Student: The target is MPN domain-containing protein.

Its sequence is: MESQYKVCEVKLTYKSKIKASEREKILSAEDAYKILLSVFDSETIQYKEFFKVILMNKANKVLGICPISEGGLNETSADIRIIMQAAILGNASAIILAHNHPSGNIQPSMQDDQVTKRVKEIAKLIGINLLDHLIITDETYYSYSENGRI

The starting binder is: GVTVRIREKEDVIEIDIVSSDRKAVLAVAVYFILDIQDGSSESVPVEDEEGNIRTVPLRDIGRNYPSVTVILAKLPDGSHLARLEYYRRRN

Predicted complex (target, then binder):
């Protein structure tokens, strides 16, 4: 009962759902990065870690961007259950994971690799494609897809 | 409503998740997969082929049936099914 009640108590309340007529297309990591820069707050991107998920349809158009977690410096707190709930409730056929490193270091951590691997496997089981994971700063990005790690 | 029925067969445990709400089916399926992977001590009723029911911790499903496949289907009555098939270790 205790693990089941957490599913029932989680409300997906994202306000970043995008109207069909306004949906942008992501065909590359650079496309994703440009959209993410417009969504990450320029005043906090260097000071606080934010984890977000881009929800996409089969036509590679953005359905919405969901905030997943906020952490302190040096903390990554991406909850795979919340990531997958966002994708399911948002009716995504594909997703892109994204988070910033306030330090400016775009190298993936071991925790980043673990989240990426687990999300890819779980998403595949339920018919959702993990297209990429971007680590961003205000100046540049690292893409798992571009580096052959997804 | 979501209905869950768990049946043990010779080499597989089937977890059937059914609802008119497709999103609810998928959400429950993901929670089972993650709870089993994470070794949850929560127990569920499992029915054998003779109709006997026993209580099984989710971690024991993951330990004894380490391979999973997922079947997603739309049933004739319009409801949605996710079937998680957990298979025994071959060796």
């Amino acid at each position: 009962m205790e693990s089941q009640y957490k599913v029932c108590e989680v409300k997906l309340t994202y306000k970043s759902k995008i109207k069909a007529s306004e949906r942008e297309k992501i065909l590359s990591a650079e496309d994703a990065y440009k959209i993410l820069l417009s969504v990450f707050d320029s005043e906090t991107i260097q000071y606080k870690e934010f984890f977000k998920v881009i929800l996409m349809n089969k036509a590679n158009k953005v359905l919405g961007i969901c905030p997943i977690s906020e952490g302190g410096l040096n903390e990554t707190s991406a909850d795979i259950r919340i990531i997958m709930q966002a994708a399911i409730l948002g009716n995504a056929s594909a997703i892109i994971l994204a988070h910033n490193h306030p330090s400016g270091n775009i190298q993936p951590s071991m925790q980043d690799d673990q989240v990426t691997k687990r999300v890819k496997e779980i998403a595949k089981l339920i018919g959702i494609n993990l297209l990429d994971h971007l680590i961003i700063t205000d100046e540049t990005y690292y893409s798992y897809s571009e580096n052959g790690r997804i | 409503g979501v209905t869950v029925r768990i049946r043990e067969k010779e080499d597989v445990i089937e977890i059937d998740i059914v609802s008119s709400d497709r999103k609810a089916v998928l959400a429950v399926a993901v929670y089972f997969i993650l709870d089993i992977q994470d070794g949850s001590s929560e127990s569920v009723p499992v029915e054998d082929e003779e109709g006997n029911i026993r209580t099984v911790p989710l971690r024991d499903i993951g330990r004894n049936y380490p391979s999973v496949t997922v079947i997603l289907a739309k049933l004739p009555d319009g409801s949605h099914l996710a079937r998680l098939e957990y298979y025994r270790r071959r060796n």

Tutor: Every structure and binding outcome here is predicted from models of the complex, not measured.

Student: Does the mutant with K to L at position 23, L to V at position 26 and D to V at position 35 gain or lose affinity?

Tutor: It is predicted to lose a great deal, so the starting binder remains our template. In the template's first helix, K23 touches target I88 and L89 and hydrogen-bonds to the latter's backbone, L26 rests on target I88, and D35 forms a salt bridge with target R81. The mutant has no reliable placement, and no single replacement can be blamed.

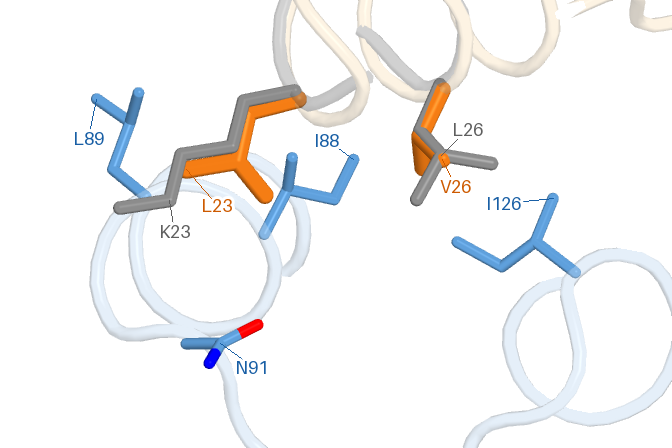
K to L at position 23 and L to V at position 26 are overlaid on the earlier pose, with old side chains gray, new ones orange, and target I88, L89, N91 and I126 blue. Throughout, dashed lines are the polar contacts of just the one model drawn; the text counts only contacts that most of the models share.

Student: Do L to W at position 26, D to L at position 35 and V to L at position 68 disrupt association?

Tutor: Yes, predicted association is severely disrupted, with no dependable pose. Leucine cannot keep the salt bridge to target R81, and tryptophan may crowd target I88, but the three effects cannot be separated.

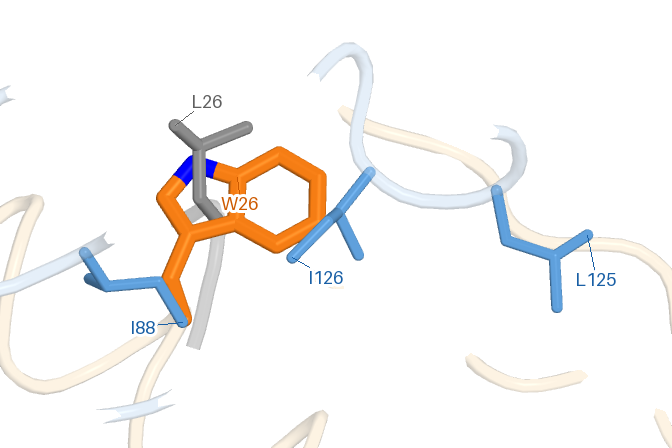
L to W at position 26 appears with target I88, L125 and I126.

Student: Rate L to R at position 34 as positive, negative or null for affinity.

Tutor: Strongly negative, the prediction says. Binder L34 nestles against target I80, R81 and I122, whereas the mutant finds no convincing fit. Arginine probably brings charge into a greasy patch, right beside another positive side chain.

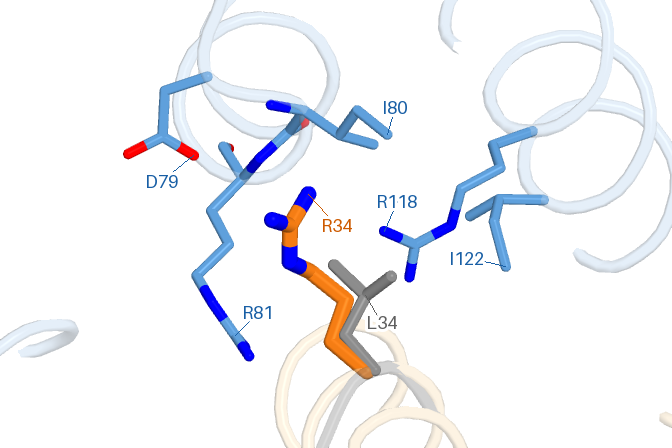
L to R at position 34 is overlaid on the earlier pose, near target I80, R81 and I122.

Student: How does V to W at position 68 compare with the template?

Tutor: It falls short in predicted affinity. The binder's loop valine only grazes target L125, and with tryptophan the pose becomes uncertain. The large ring may not fit there.

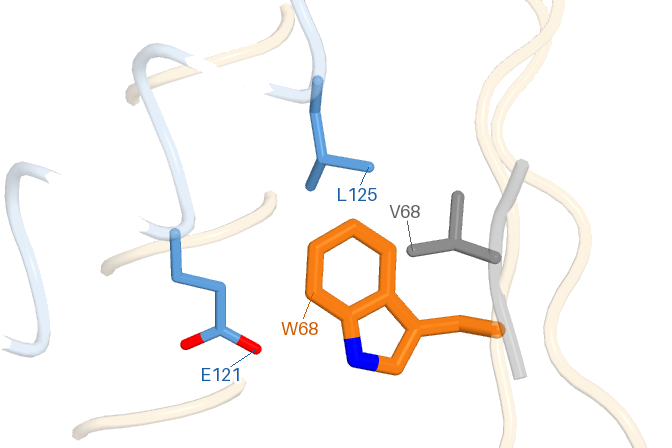
V to W at position 68 appears with target E121 and L125.

Student: Do V to K at position 30 and L to Q at position 34 raise or lower affinity?

Tutor: They sharply lower predicted affinity, leaving no trustworthy pose. Binder V30 lies against target M84, I122 and I126, one helical turn from binder L34. Making both polar probably spoils a shared hydrophobic face.

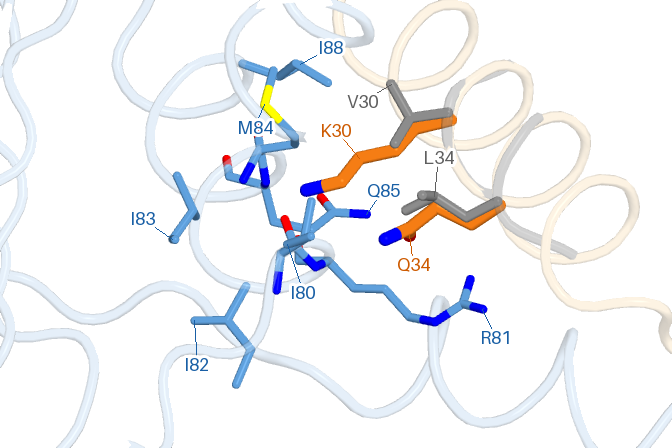
V to K at position 30 and L to Q at position 34 are overlaid on the earlier pose, near target I80, R81 and M84.

Student: Does Y to D at position 31 disrupt association?

Tutor: No, predicted association is promoted, and this mutant becomes the template. The helix tyrosine leans on target R81, while aspartate forms a salt bridge with it, so complementary charge is the likely benefit. Binder D38 gives up its own bridge to that arginine, and binder T3 and L34 pick up target E2 and S77, respectively.

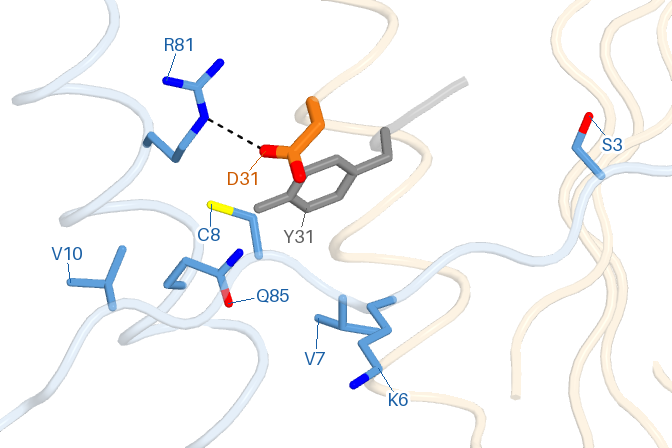
Y to D at position 31 appears with target residues including R81 and Q85.

Student: Rate the combination of V to Y at position 4, D to L at position 21 and A to L at position 27.

Tutor: Positive for predicted affinity, and all three enter the template. Binder A27 scarcely reaches target Q85 and I88, while leucine settles against both, plausibly filling a gap beside the helix. Binder L21 adds a loop contact with target L12, and binder Y4 keeps valine's backbone hydrogen bond to target S3 and contact with target Y5. This mutant cannot apportion the credit.

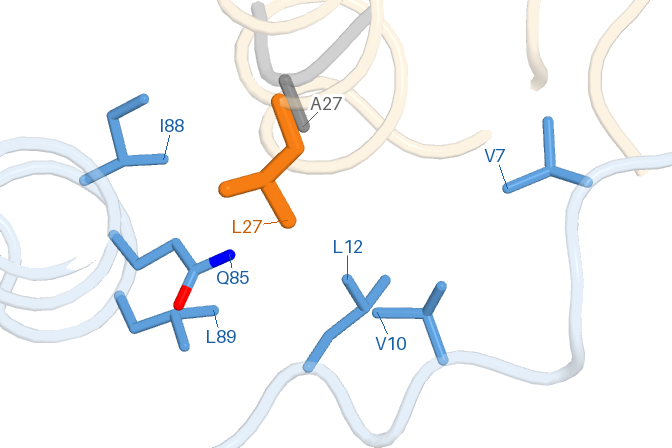
A to L at position 27 appears with target residues including Q85, I88 and L89.

Student: How does the mutant with Y to H at position 4, V to E at position 30 and L to M at position 72 compare with the template?

Tutor: It falls far short in modelled affinity. The pose shifts, and binder strand positions 4 and 72 lose their hold on the target. Binder E30 touches target R81 and M84, where valine touches M84 and I122. A charge on that hydrophobic surface is a plausible cost, though it is not isolated here.

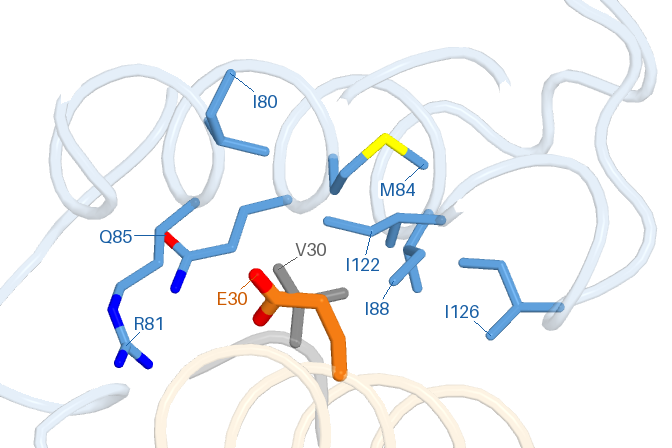
V to E at position 30 appears with target residues including R81, M84 and I122.

Student: With L to D at position 21 and V to P at position 68, does the binder gain or lose affinity?

Tutor: It gains predicted affinity and becomes the template. Restoring aspartate gives up the contact with target L12, but proline now sits against target L125, and neighbouring binder S67 hydrogen-bonds to target E121. Proline's rigid ring may hold the loop in a useful shape, although either replacement could contribute.

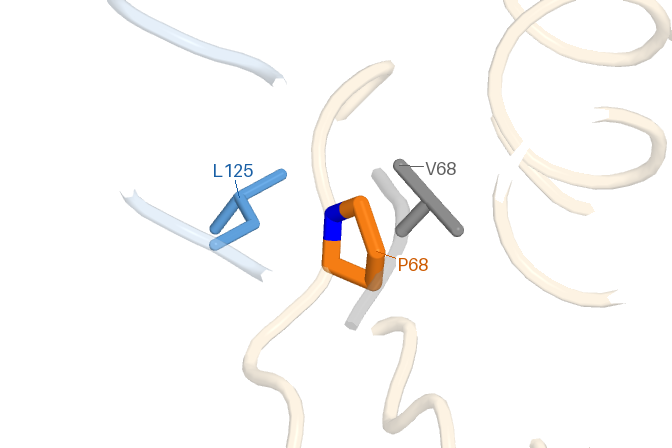
V to P at position 68 appears with target L125.

Student: Does Y to R at position 4 disrupt association?

Tutor: No, predicted association is essentially unaffected, and the template stays. Binder Y4 now only brushes target M1, E2 and S3, and arginine makes no lasting contact, so there seems little to lose.

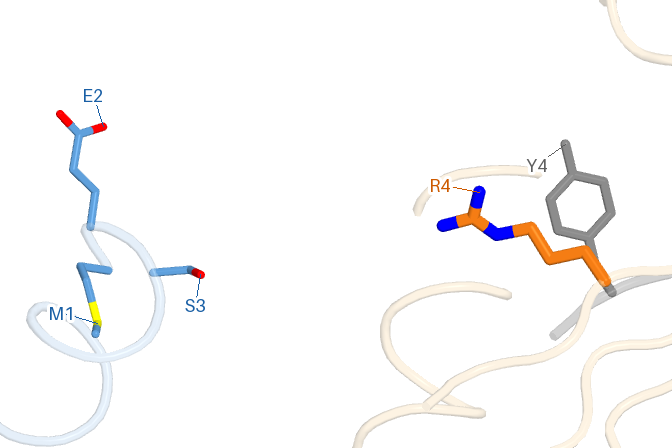
Y to R at position 4 appears with target M1, E2 and S3.

Student: Rate Y to V at position 4 for affinity.

Tutor: Null, by prediction. Valine makes no stable contact in place of tyrosine's glancing ones. Since this restores the starting residue, the tyrosine appears dispensable in this template.

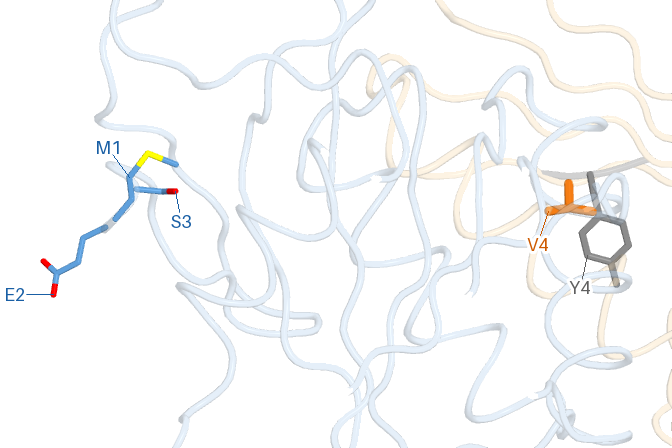
Y to V at position 4 appears with target M1, E2 and S3.

Student: How does L to I at position 26 compare with the template?

Tutor: It falls short in computed affinity. Both side chains touch target I88 and I126, but binder L72 loses its contact with target I126. Isoleucine branches closer to the backbone, which may suit the helix or its neighbours less well.

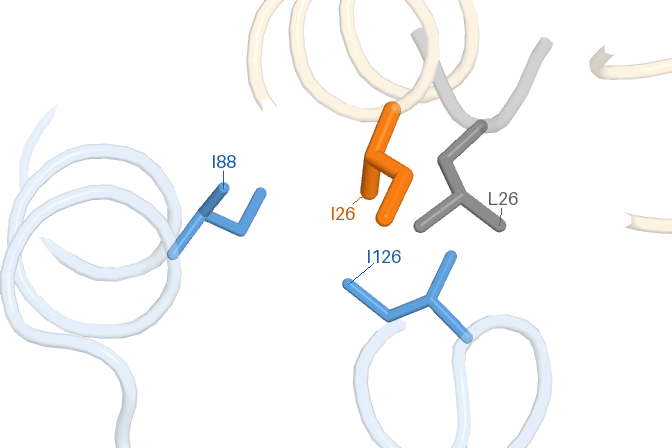
L to I at position 26 appears with target I88 and I126.

Student: Does V to L at position 30 raise or lower affinity?

Tutor: Neither; predicted affinity is about unchanged. Leucine keeps target M84 and trades target I122 for R81 and I88, while binder L34 loses target I80. The patch seems to accept either hydrophobic residue, and the template keeps valine.

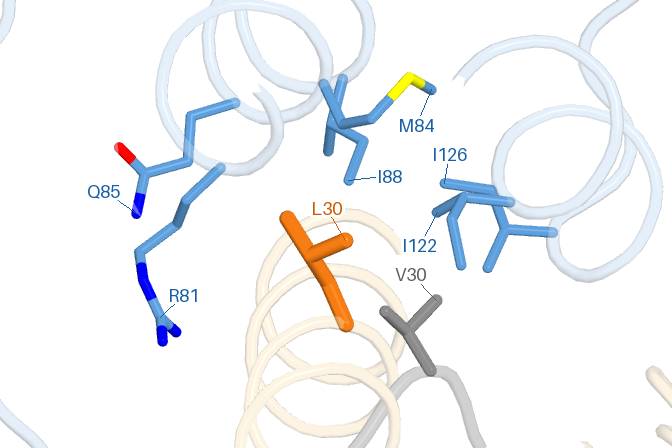
V to L at position 30 appears with target residues including R81, M84, I88 and I122.

Student: Do K to F at position 23 and P to M at position 68 disrupt association?

Tutor: Yes, modelled association is heavily disrupted. Phenylalanine touches target I88 and N91 but lacks lysine's hydrogen bonds to target N91 and the L89 backbone. Methionine still meets target L125, yet binder S67 loses its bond to target E121. Either polar loss could matter.

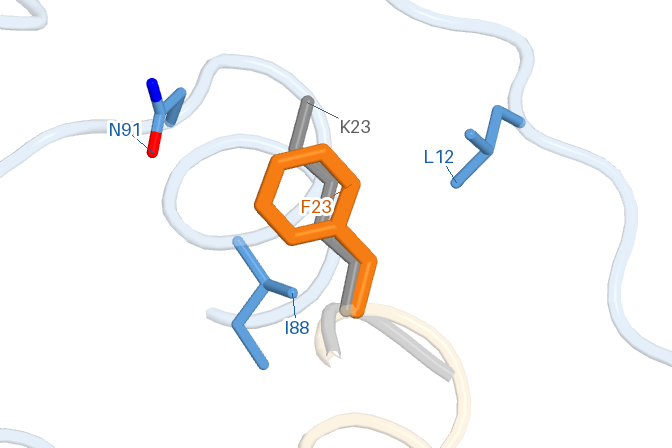
K to F at position 23 appears with target L12, I88 and N91, the old binder overlaid on the new pose.

Student: Rate V to M at position 28 for affinity.

Tutor: The expected effect is null. Although this position is on the binding helix, neither side chain consistently reaches the target, which probably explains the tolerance.

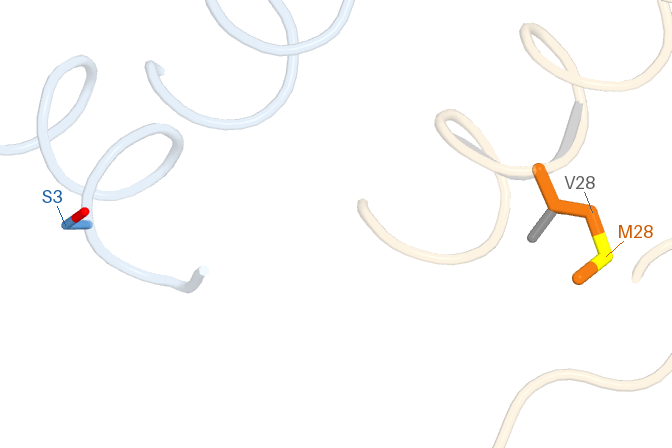
V to M at position 28 appears with target S3.

Student: How does the mutant with Y to V at position 4 and D to E at position 31 compare with the template?

Tutor: It matches closely in predicted affinity and is not carried forward. Glutamate preserves the salt bridge to target R81, suggesting that charge matters more than length. Binder V4 regains the backbone bond to target S3 and contact with target Y5, without evident net benefit.

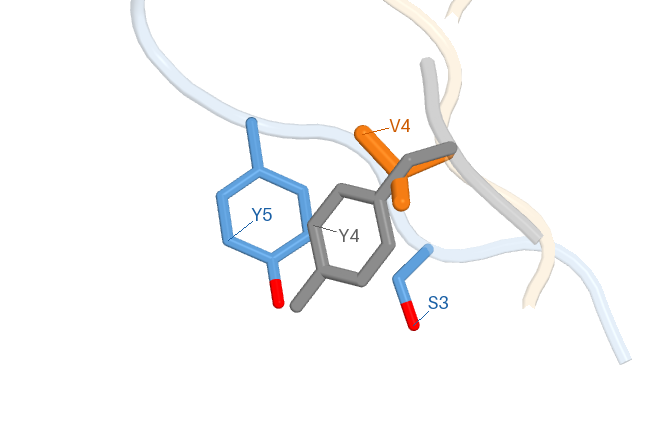
Y to V at position 4 appears with target S3 and Y5, the old binder overlaid on the new pose.

Student: With Y to H at position 4 and V to W at position 70, does the binder gain or lose affinity?

Tutor: It loses a great deal of predicted affinity and cannot be placed reliably. Binder V70, on a strand, lies against target L125. Because position 4 tolerates arginine and valine, tryptophan's bulk is the likelier cause, though histidine is not cleared.

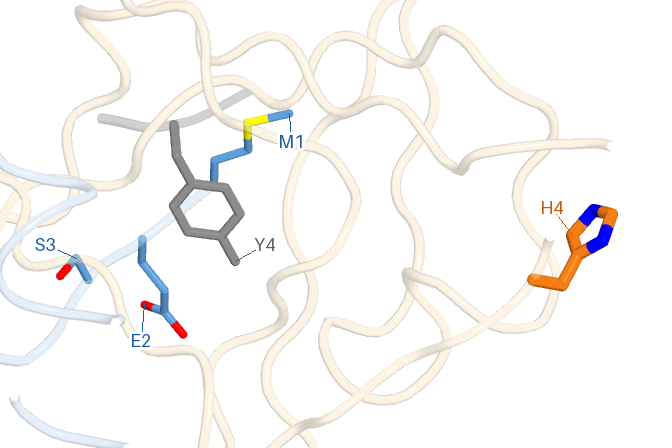
Y to H at position 4 is overlaid on the earlier pose, near target M1, E2 and S3.

Student: Do Y to V at position 4 and H to Y at position 80 disrupt association?

Tutor: No, computed association is about the same, so the template stands. Binder V4 touches target Y5, while binder strand position 80 makes no persistent target contact with either side chain.

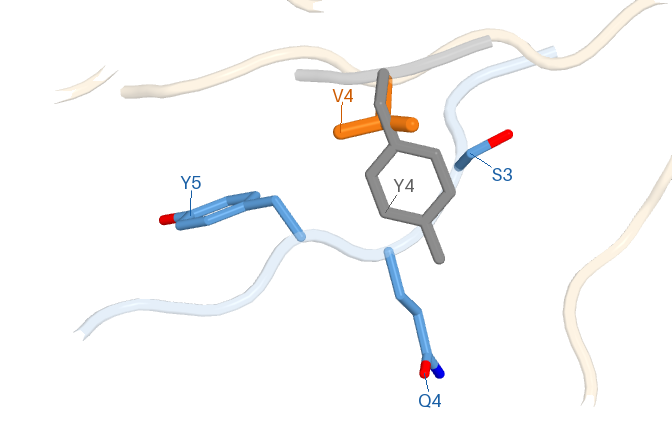
Y to V at position 4 appears with target S3, Q4 and Y5, the old binder overlaid on the new pose.

Student: Which design is best overall?

Tutor: The current template, predicted to bind far better than the start. It carries V to Y at position 4, A to L at position 27, Y to D at position 31 and V to P at position 68.

Its sequence is: GVTYRIREKEDVIEIDIVSSDRKAVLLVAVDFILDIQDGSSESVPVEDEEGNIRTVPLRDIGRNYPSPTVILAKLPDGSHLARLEYYRRRN

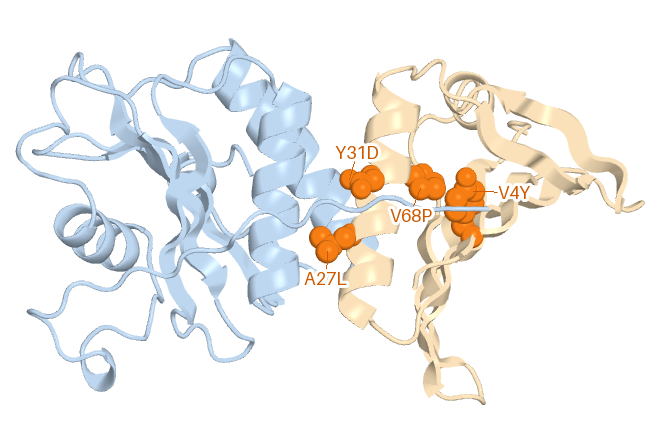
The final complex shows the target pale blue, the binder pale orange, and side chains that differ from the start as orange spheres.

Student: What does this target want from a binder?

Tutor: The predictions favor a hydrophobic helix face against target I80, M84, I88, I122 and I126, with leucine at binder positions 26, 27 and 34 and valine or leucine at 30. Polar partners surround it. Aspartate or glutamate at binder position 31 joins binder D35 in pairing with target R81, binder Q37 and D38 engage target R118, and binder K23 hydrogen-bonds to target L89 and N91. Alongside, compact binder P68 and V70 cover target L125, binder L72 meets target I126, and binder S67 reaches target E121.

They disfavor charged or polar residues at binder positions 30 and 34, isoleucine at 26, and tryptophan at 68 and probably 70. Removing the polar contacts at binder positions 23 and 35 also looks risky, though that evidence, like the warning at 30, comes from combined replacements. Binder positions 4, 28 and 80 appear more forgiving.